# Side-chain preferences of a minibinder against a cAMP-binding domain

The target was the cAMP-binding domain of CRP or a regulatory subunit of cAMP-dependent protein kinases, from Flavobacteriales.

Target sequence: MILNIDDYFLEKTQPIIKEYSKGDVIINEGVISDYFFYLKYGKLAVYNYTDEGKEFLQHKVDAEAFFGEPAVLLEKPFPGSVKVTSDKAEIIKIKRIKFMDFLVTHPEQCLEFTKRIATKAIAKSNTLKNIMFQNPEERILRLFENYKKGNTKEMKINITRNEISQMLGLRIETVIRTIKKMEHRGILKIKNGKVFY

Starting minibinder sequence: SNVTLKEMEDLLKDLEQNARNAKAAGDTAAFQDFGVAMRLLIRTYHYMLDQDPDATDDDYENVRRGERSVRAILIE

This is the structural model for those sequences.
């Protein structure tokens, strides 16, 4: 987390800082907020209600994190209710307009916040795709290890991207992307389109 | 802050590509998130140029080109 809540930030954004107790609701599903929310300490749960009135947990929020920022940026209803699950939690509420003005006039912090939004948006998209292709790197690694039959030396993996796609039930673009990511991380080498592992 | 104009341009290009990918995939939520991020960056880029005594007409034309690209993506 890059946001530094110091005297300068407080002067520029004039946030509301409030401590909450276990079970307190910060904001309900469907509410449009004029405030960004930052969890300074404590733990939160994000949840919905079923038609029968039972809570369905979406995810948890651990300290030193923003939450709900896409909904606030887009001025859209919160997708879930948020409540405190720790004994105490401190929430920093920052007026949307003041935080936007702060970001625009502080390019480094704007860049970092923008990267966070992009990362969350990519994660949402990948979660949908991962339903069909969970753990593609692990599956590819396991296939390569089986191909090597215990040989620990780097060797040519004579399996095409199309063959990997068919053998593992992964889309070809997923295989190509994953193999390039593995090369970037130094797990394998690619020479003339051939994998060396 | 030591953020450069090049870094802002590079991030904007990355966001444009991700917005196009999200639109093609029908991922409306991600598309809107990238759209807000791109608009915020364009405003910040303008601010950086306004604060830079060495900013050139070419620098301003570059950000206008970026702004037109972002608008085209979000309208399409």
């Amino acid at each position: 987390m890059i946001l530094n809540i110091d005297d300068y930030f407080l002067e520029k954004t004039q946030p509301i800082i409030k401590e909450y107790s276990k079970g307190d609701v910060i904001i309900n599903e469907g509410v449009i907020s004029d405030y960004f929310f930052y969890l300074k300490y404590g733990k939160l749960a994000v949840y919905n209600y079923t038609d029968e009135g039972k809570e369905f947990l979406q995810h948890k929020v651990d300290a030193e994190a923003f939450f709900g920022e896409p909904a606030v940026l887009l001025e859209k209803p919160f997708p879930g209710s948020v409540k405190v699950t720790s004994d105490k939690a401190e929430i920093i509420k920052i007026k949307r307009i003041k935080f936007m003005d702060f970001l625009v006039t502080h390019p480094e912090q704007c860049l970092e916040f923008t990267k966070r939004i992009a990362t969350k948006a990519i994660a949402k998209s990948n979660t949908l795709k991962n339903i069909m292709f969970q753990n593609p790197e692990e599956r590819i690694l396991r296939l390569f290890e089986n191909y090597k039959k215990g040989n620990t030396k780097e060797m040519k993996i004579n399996i095409t991207r199309n063959e990997i796609s068919q053998m593992l039930g992964l889309r070809i673009e997923t295989v190509i992307r994953t193999i390039k990511k593995m090369e970037h991380r130094g797990i394998l080498k690619i020479k003339n389109g051939k994998v060396f592992y | 802050s030591n953020v450069t104009l090049k870094e802002m341009e590079d991030l904007l290009k990355d966001l444009e590509q991700n917005a196009r990918n999200a639109k093609a995939a029908g991922d409306t939520a991600a598309f809107q998130d990238f759209g807000v991020a791109m608009r915020l960056l364009i405003r910040t880029y303008h601010y950086m140029l306004d604060q830079d005594p060495d900013a050139t007409d070419d620098d301003y034309e570059n950000v206008r080109r970026g702004e037109r690209s972002v608008r085209a993506i979000l309208i399409e």

All structures and binding effects were predicted rather than measured, and experiments might show otherwise.

## The face of binder helix 2

The Leu40→Gln mutant's predicted affinity decreased relative to the starting design, which served as the initial reference. Neither could be placed reliably on the target, so no contact explained the cost of this polar side chain in helix 2.

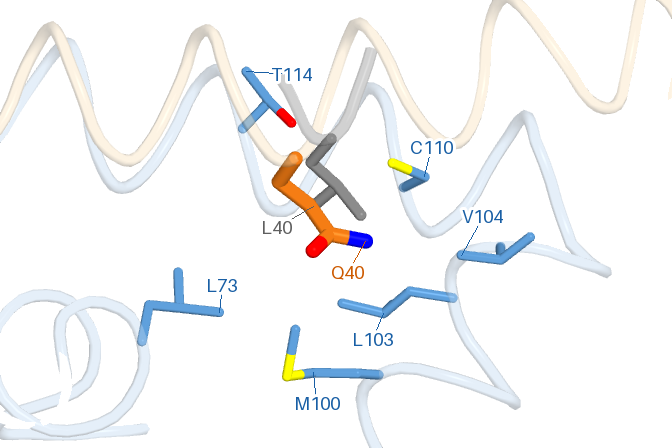
Leu40→Gln, with the old side chain in gray, the new one in orange, and target residues including Met100, Leu103 and Cys110 in blue. Here and below, any dashes link polar atoms that lie close in one sampled model; the text follows the consensus of the predictions, so the two can differ.

According to the model, Ala37→Glu probably lowered affinity. The substitution added a negative charge to helix 2, but the binding mode remained unresolved and offered no structural explanation.

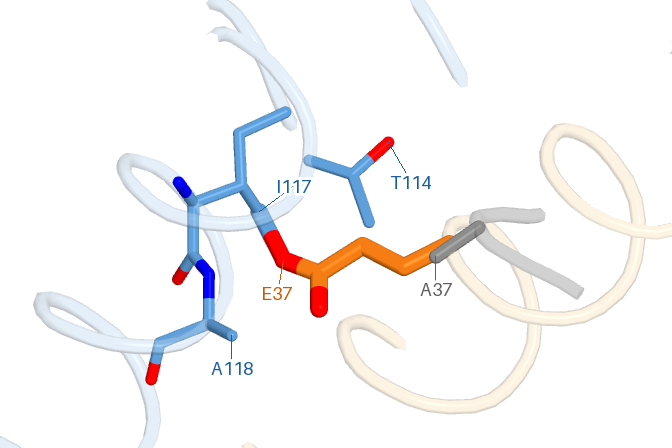
Ala37→Glu beside target Thr114, Ile117 and Ala118.

For Met48→Tyr, the prediction was reduced binding. An aromatic ring replaced a flexible side chain farther along the same helix, again without a dependable model of the complex to interpret.

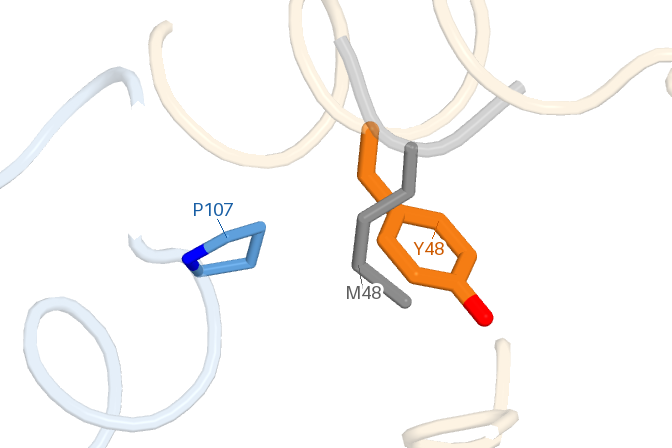
Met48→Tyr near target Pro107.

Under Ala37→Leu, predicted affinity rose sharply. The binder now adopted a well-defined position, with its Leu37 resting against Thr114, Ile117 and Ala118 on a target helix. Leucine probably covered a largely nonpolar patch for which alanine was too short and glutamate too polar. This mutant became the reference.

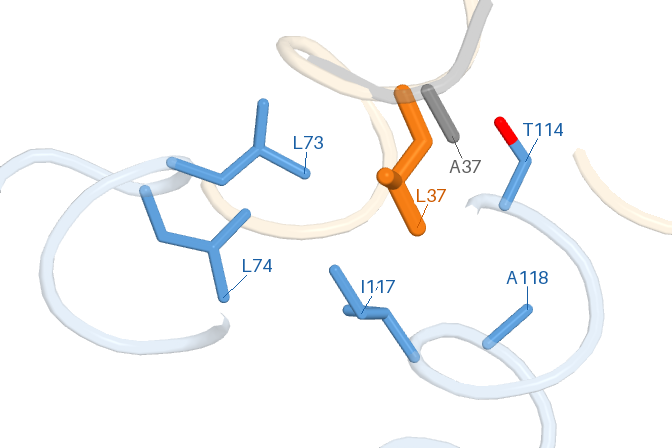
Ala37→Leu among target Leu73, Leu74, Thr114, Ile117 and Ala118.

## Helices 1 and 2 along the target surface

Judged against the new reference, the mutant combining Leu11→Tyr and Tyr47→Ile had a looser predicted hold. In binder helix 1, Tyr11 kept leucine's contacts with target Leu111, Thr114 and Lys115 and added hydrogen bonding to the backbone of Thr114 and Lys115. In helix 2, Tyr47 had lain across target Val104, Thr105 and Pro107, whereas isoleucine reached only Val104. The lost coverage may have outweighed the new bonding, although the substitutions were not separated.

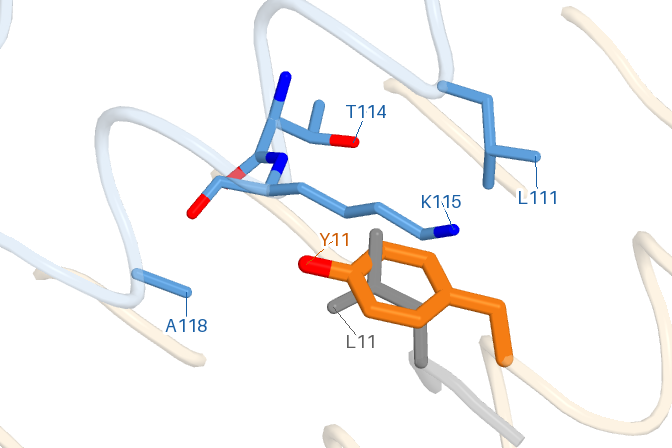
Leu11→Tyr beside target Leu111, Thr114, Lys115 and Ala118.

The Ala29→Glu mutant's computed affinity was essentially maintained. Alanine, early in helix 2, had only grazed target Lys76, while glutamate formed a salt bridge with target Lys124. Charge pairs at an interface rim compete with water and often contribute little, as may have happened here. The substitution was not retained.

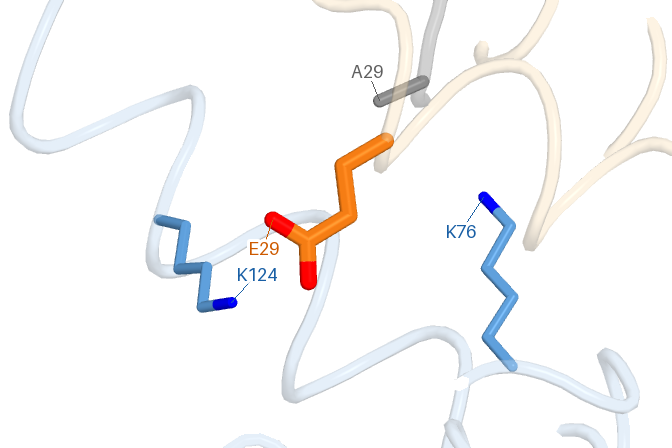
Ala29→Glu with target Lys76 and Lys124.

The model indicated that Leu41→Phe probably lowered affinity by a wide margin. Leucine in helix 2 had met target Thr114, but the ring met target Leu111 instead, and binder Met8 lost its own contact with Leu111. This suggested that phenylalanine was too bulky to fit without disturbing its neighbors.

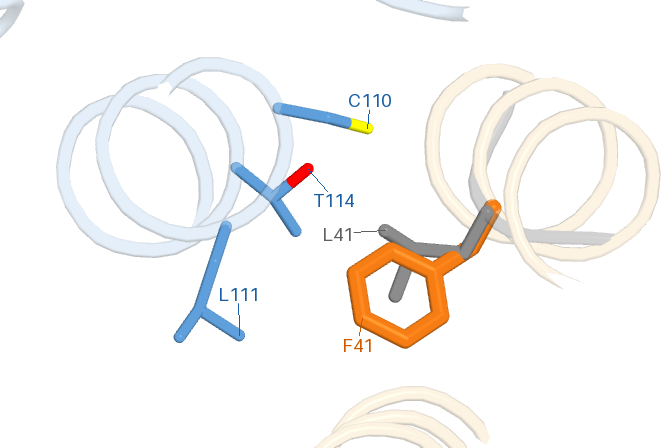
Leu41→Phe near target Cys110, Leu111 and Thr114, with the old binder superimposed on the new pose.

Arg43→Ile was examined next and was predicted to reduce binding. Both side chains touched target Val104 from helix 2, but only arginine could form the salt bridge with target Asp101. Loss of that pairing was the likely cause.

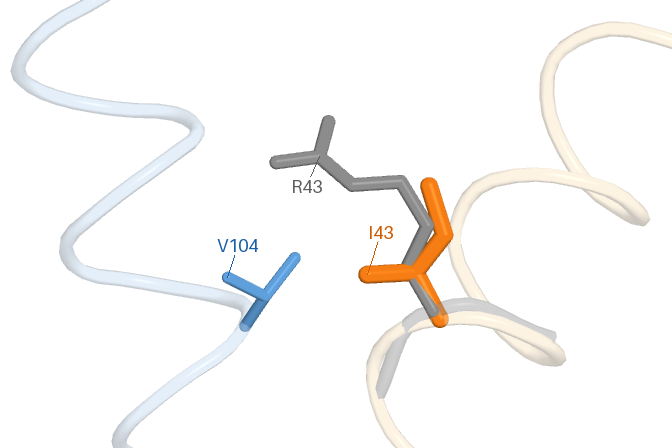
Arg43→Ile beside target Val104, with the old binder superimposed on the new pose.

With Leu37→Glu and Tyr47→Arg together, expected affinity fell steeply. The binder no longer had a reliable placement, so its former packing around target Ile117 and Pro107 could not be traced. A carboxylate would be poorly suited to the nonpolar site of binder Leu37, in keeping with the earlier Ala37→Glu result, but replacing the tyrosine ring may also have contributed.

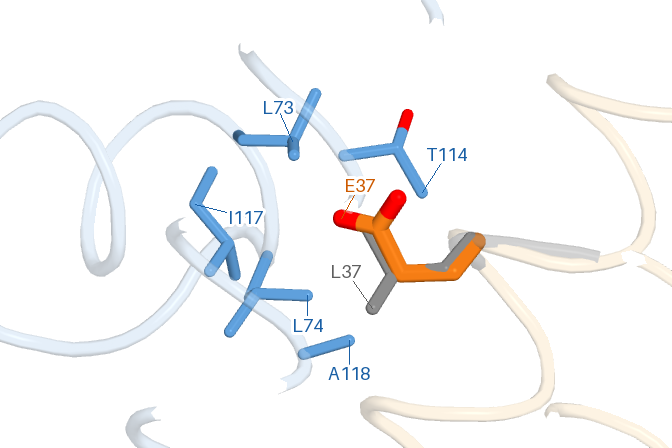
Leu37→Glu near target Thr114, Ile117 and Ala118, with the mutant superimposed on the reference pose.

Compared with the reference, the mutant carrying Asn18→Gln and Leu37→Ala had a far looser modelled hold. Asn18 in helix 1 had touched target Ile122, and binder Leu37 had covered the patch around target Ile117, but the mutant's binding mode was uncertain. The return to alanine was the likelier cause, since the starting design had behaved similarly; the effect of glutamine was not isolated.

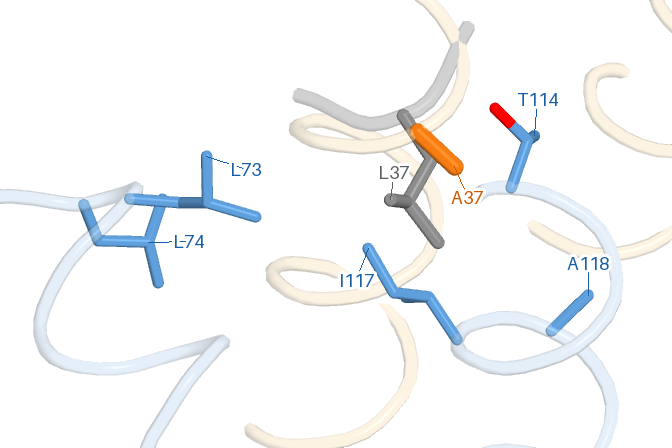
Leu37→Ala among target Leu73, Leu74, Thr114, Ile117 and Ala118.

The predicted affinity of the mutant pairing Leu11→His with Leu41→Val increased. Histidine preserved the packing against target Leu111, Thr114 and Lys115 and added a hydrogen bond to Thr114, which the smaller valine also continued to touch. Binder Met8 gained a contact with target Pro107. The polar ring, the reduced bulk or both may have helped the helices settle onto the target. Both substitutions were carried into the new reference.

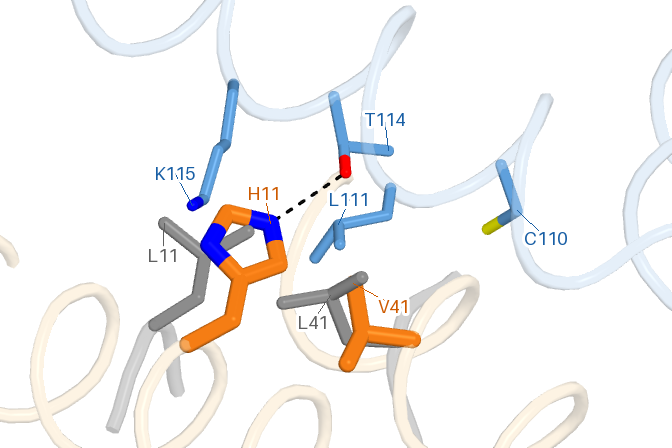
Leu11→His and Leu41→Val beside target Cys110, Leu111, Thr114 and Lys115.

## The surface around target Val104 and Pro107

By the model's estimate, Thr44→Met probably lowered affinity. Threonine in helix 2 had fitted against target Val104, Pro107 and Cys110. Methionine gave up Val104, and binder Met8 lost its contact with Pro107, suggesting that a long side chain sat poorly in this space.

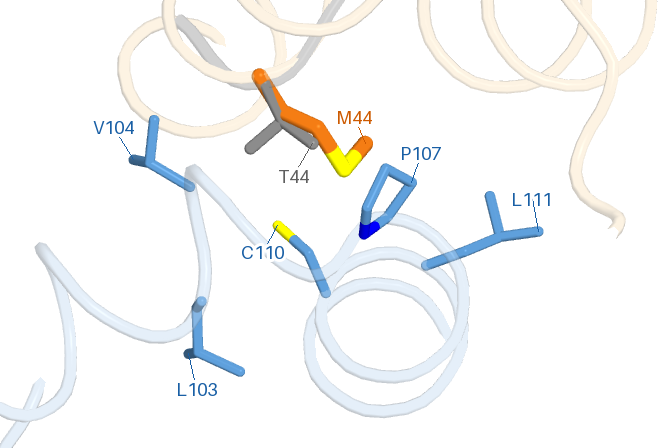
Thr44→Met among target Leu103, Val104, Pro107, Cys110 and Leu111.

For Thr44→Trp, the prediction was greatly reduced binding. Tryptophan exchanged target Val104 for Leu111, and binder Asn2 gained a backbone hydrogen bond to target Glu108. However, binder Met8 parted from target Pro107 and Leu111, and binder Leu40 from target Met100. The large indole appeared to make room for itself at the expense of the surrounding packing.

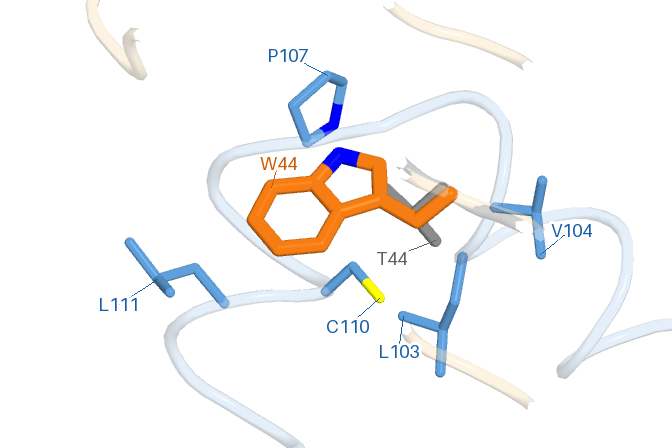
Thr44→Trp with target Leu103, Val104, Pro107, Cys110 and Leu111.

Under Arg43→Leu, computed affinity went down. Like isoleucine, leucine kept the contact with target Val104 but forfeited the salt bridge to Asp101, strengthening the case for a positive charge here. Binder Asp33 also lost target Leu74 and Lys76, and binder Leu40 lost target Met100, so the disturbance seemed to extend along helix 2.

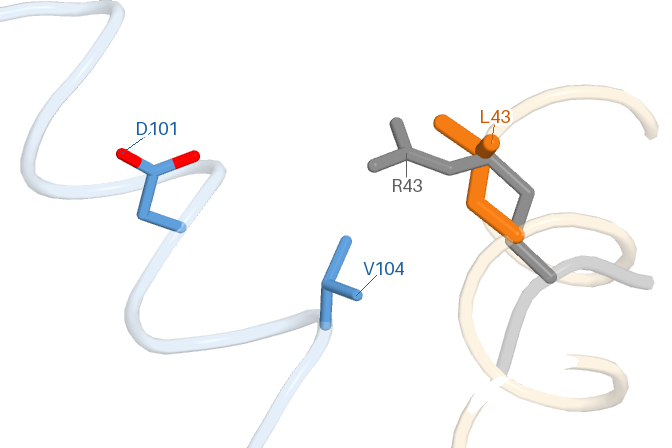
Arg43→Leu beside target Asp101 and Val104.

Set against the reference, the mutant with Met8→Ile and Thr44→Ile was predicted to hold the target more loosely. Met8 in helix 1 had spanned target Pro107 and Leu111, whereas isoleucine merely brushed Leu111. Binder Ile44 kept threonine's contacts. Nearby, binder Tyr47 gained a hydrogen bond to the backbone of target Thr105 but left Val104, and binder Arg43 lost its salt bridge. Shorter reach at position 8 or extra bulk at 44 could have been responsible.

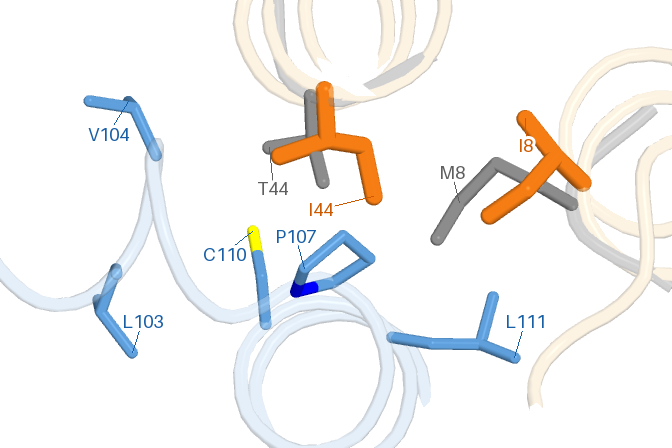
Thr44→Ile and Met8→Ile near target Val104, Pro107, Cys110 and Leu111.

## From target Leu74 across to Leu111

The Asp33→Ile mutant's predicted affinity increased. Aspartate in helix 2 had touched target Leu74 and formed a salt bridge with Lys76, while isoleucine nestled against target Pro70, Leu73 and Leu74. Binder Gln32 now met Leu74 and hydrogen-bonded to Lys76, although binder Phe34 lost target Ile122. Fuller coverage of this hydrophobic patch probably outweighed the lost charge pair, and the mutant became the reference.

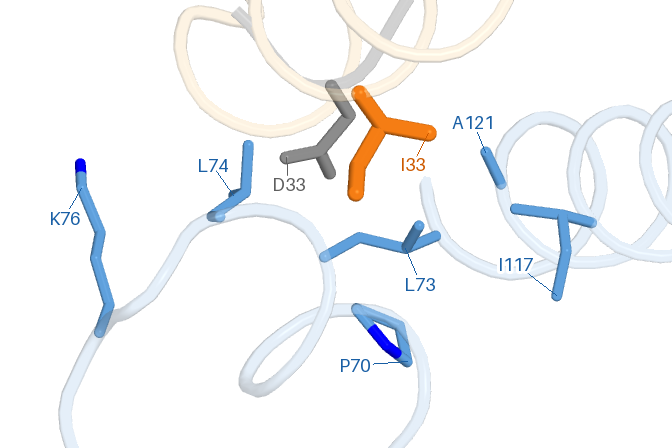
Asp33→Ile among target Pro70, Leu73, Leu74 and Lys76.

In the model, Thr44→Val probably left affinity about the same. Valine, close to threonine in shape, kept the contacts with target Val104, Pro107 and Cys110, though binder Ile33 lost target Leu73. Together with the methionine and tryptophan results, this implied that compactness mattered more than the hydroxyl group. Threonine was retained.

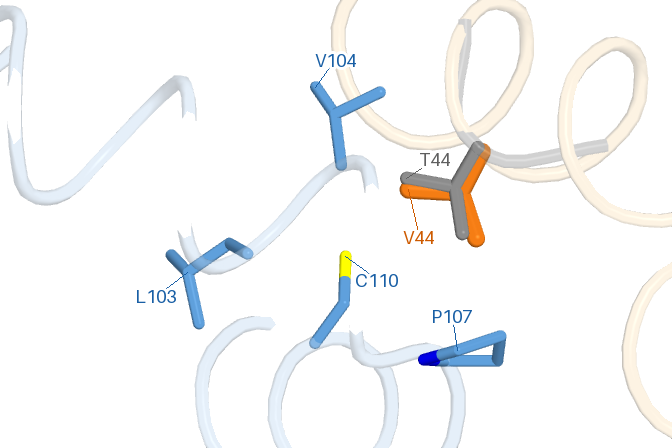
Thr44→Val beside target Leu103, Val104, Pro107 and Cys110.

Glu7→Val was predicted to have no appreciable effect on binding. Glutamate in helix 1 had scarcely reached target Leu111, and valine packed against it. The added contact may have been redundant beside binder Met8 and His11, and the reference was unchanged.

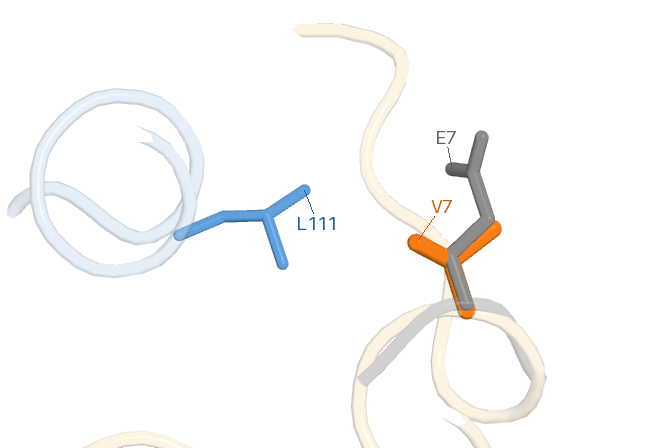
Glu7→Val next to target Leu111.

## The interface as a whole

The best design of the series combined Leu11→His, Asp33→Ile, Ala37→Leu and Leu41→Val. Its interface was modelled with confidence, and its predicted binding was far better than that of the starting design.

Final sequence: SNVTLKEMEDHLKDLEQNARNAKAAGDTAAFQIFGVLMRLVIRTYHYMLDQDPDATDDDYENVRRGERSVRAILIE

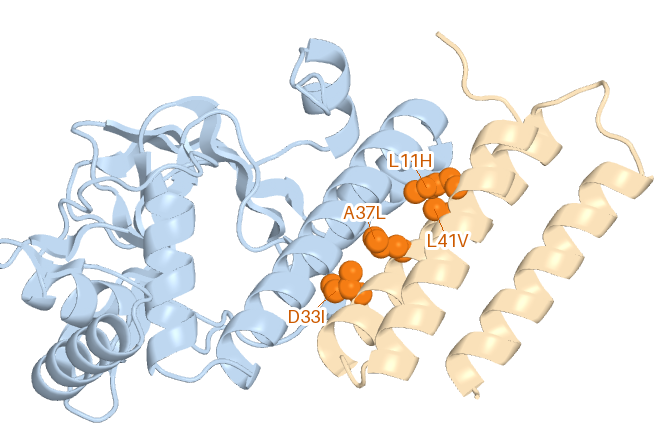
The final complex, with the target in pale blue, the binder in pale orange, and side chains that differ from the start as orange spheres.

The predictions favored a largely hydrophobic face on binder helix 2. Leucine at 37, against target Thr114, Ile117 and Ala118, gave the largest gain, and isoleucine at 33 extended the packing to target Pro70, Leu73 and Leu74. Binder Leu40 covered target Met100, Leu103 and Cys110. Position 44 called for compact threonine or valine, position 41 accepted leucine or valine, and position 43 favored arginine opposite target Asp101. Binder Met8 and Tyr47 near target Pro107, and binder His11 bonded to target Thr114, also appeared useful, although they were varied only in paired substitutions.

The predictions argued against alanine or glutamate at binder position 37, phenylalanine at 41, long or bulky residues at 44, and aliphatic replacements at 43. Glutamine at 40 and tyrosine at 48 were also disfavored, though only in a background with no settled binding mode. Added contacts at peripheral positions 7 and 29 brought no clear benefit, so the models chiefly favored covering the target's nonpolar patches with side chains of matching size while preserving the salt bridge to its Asp101.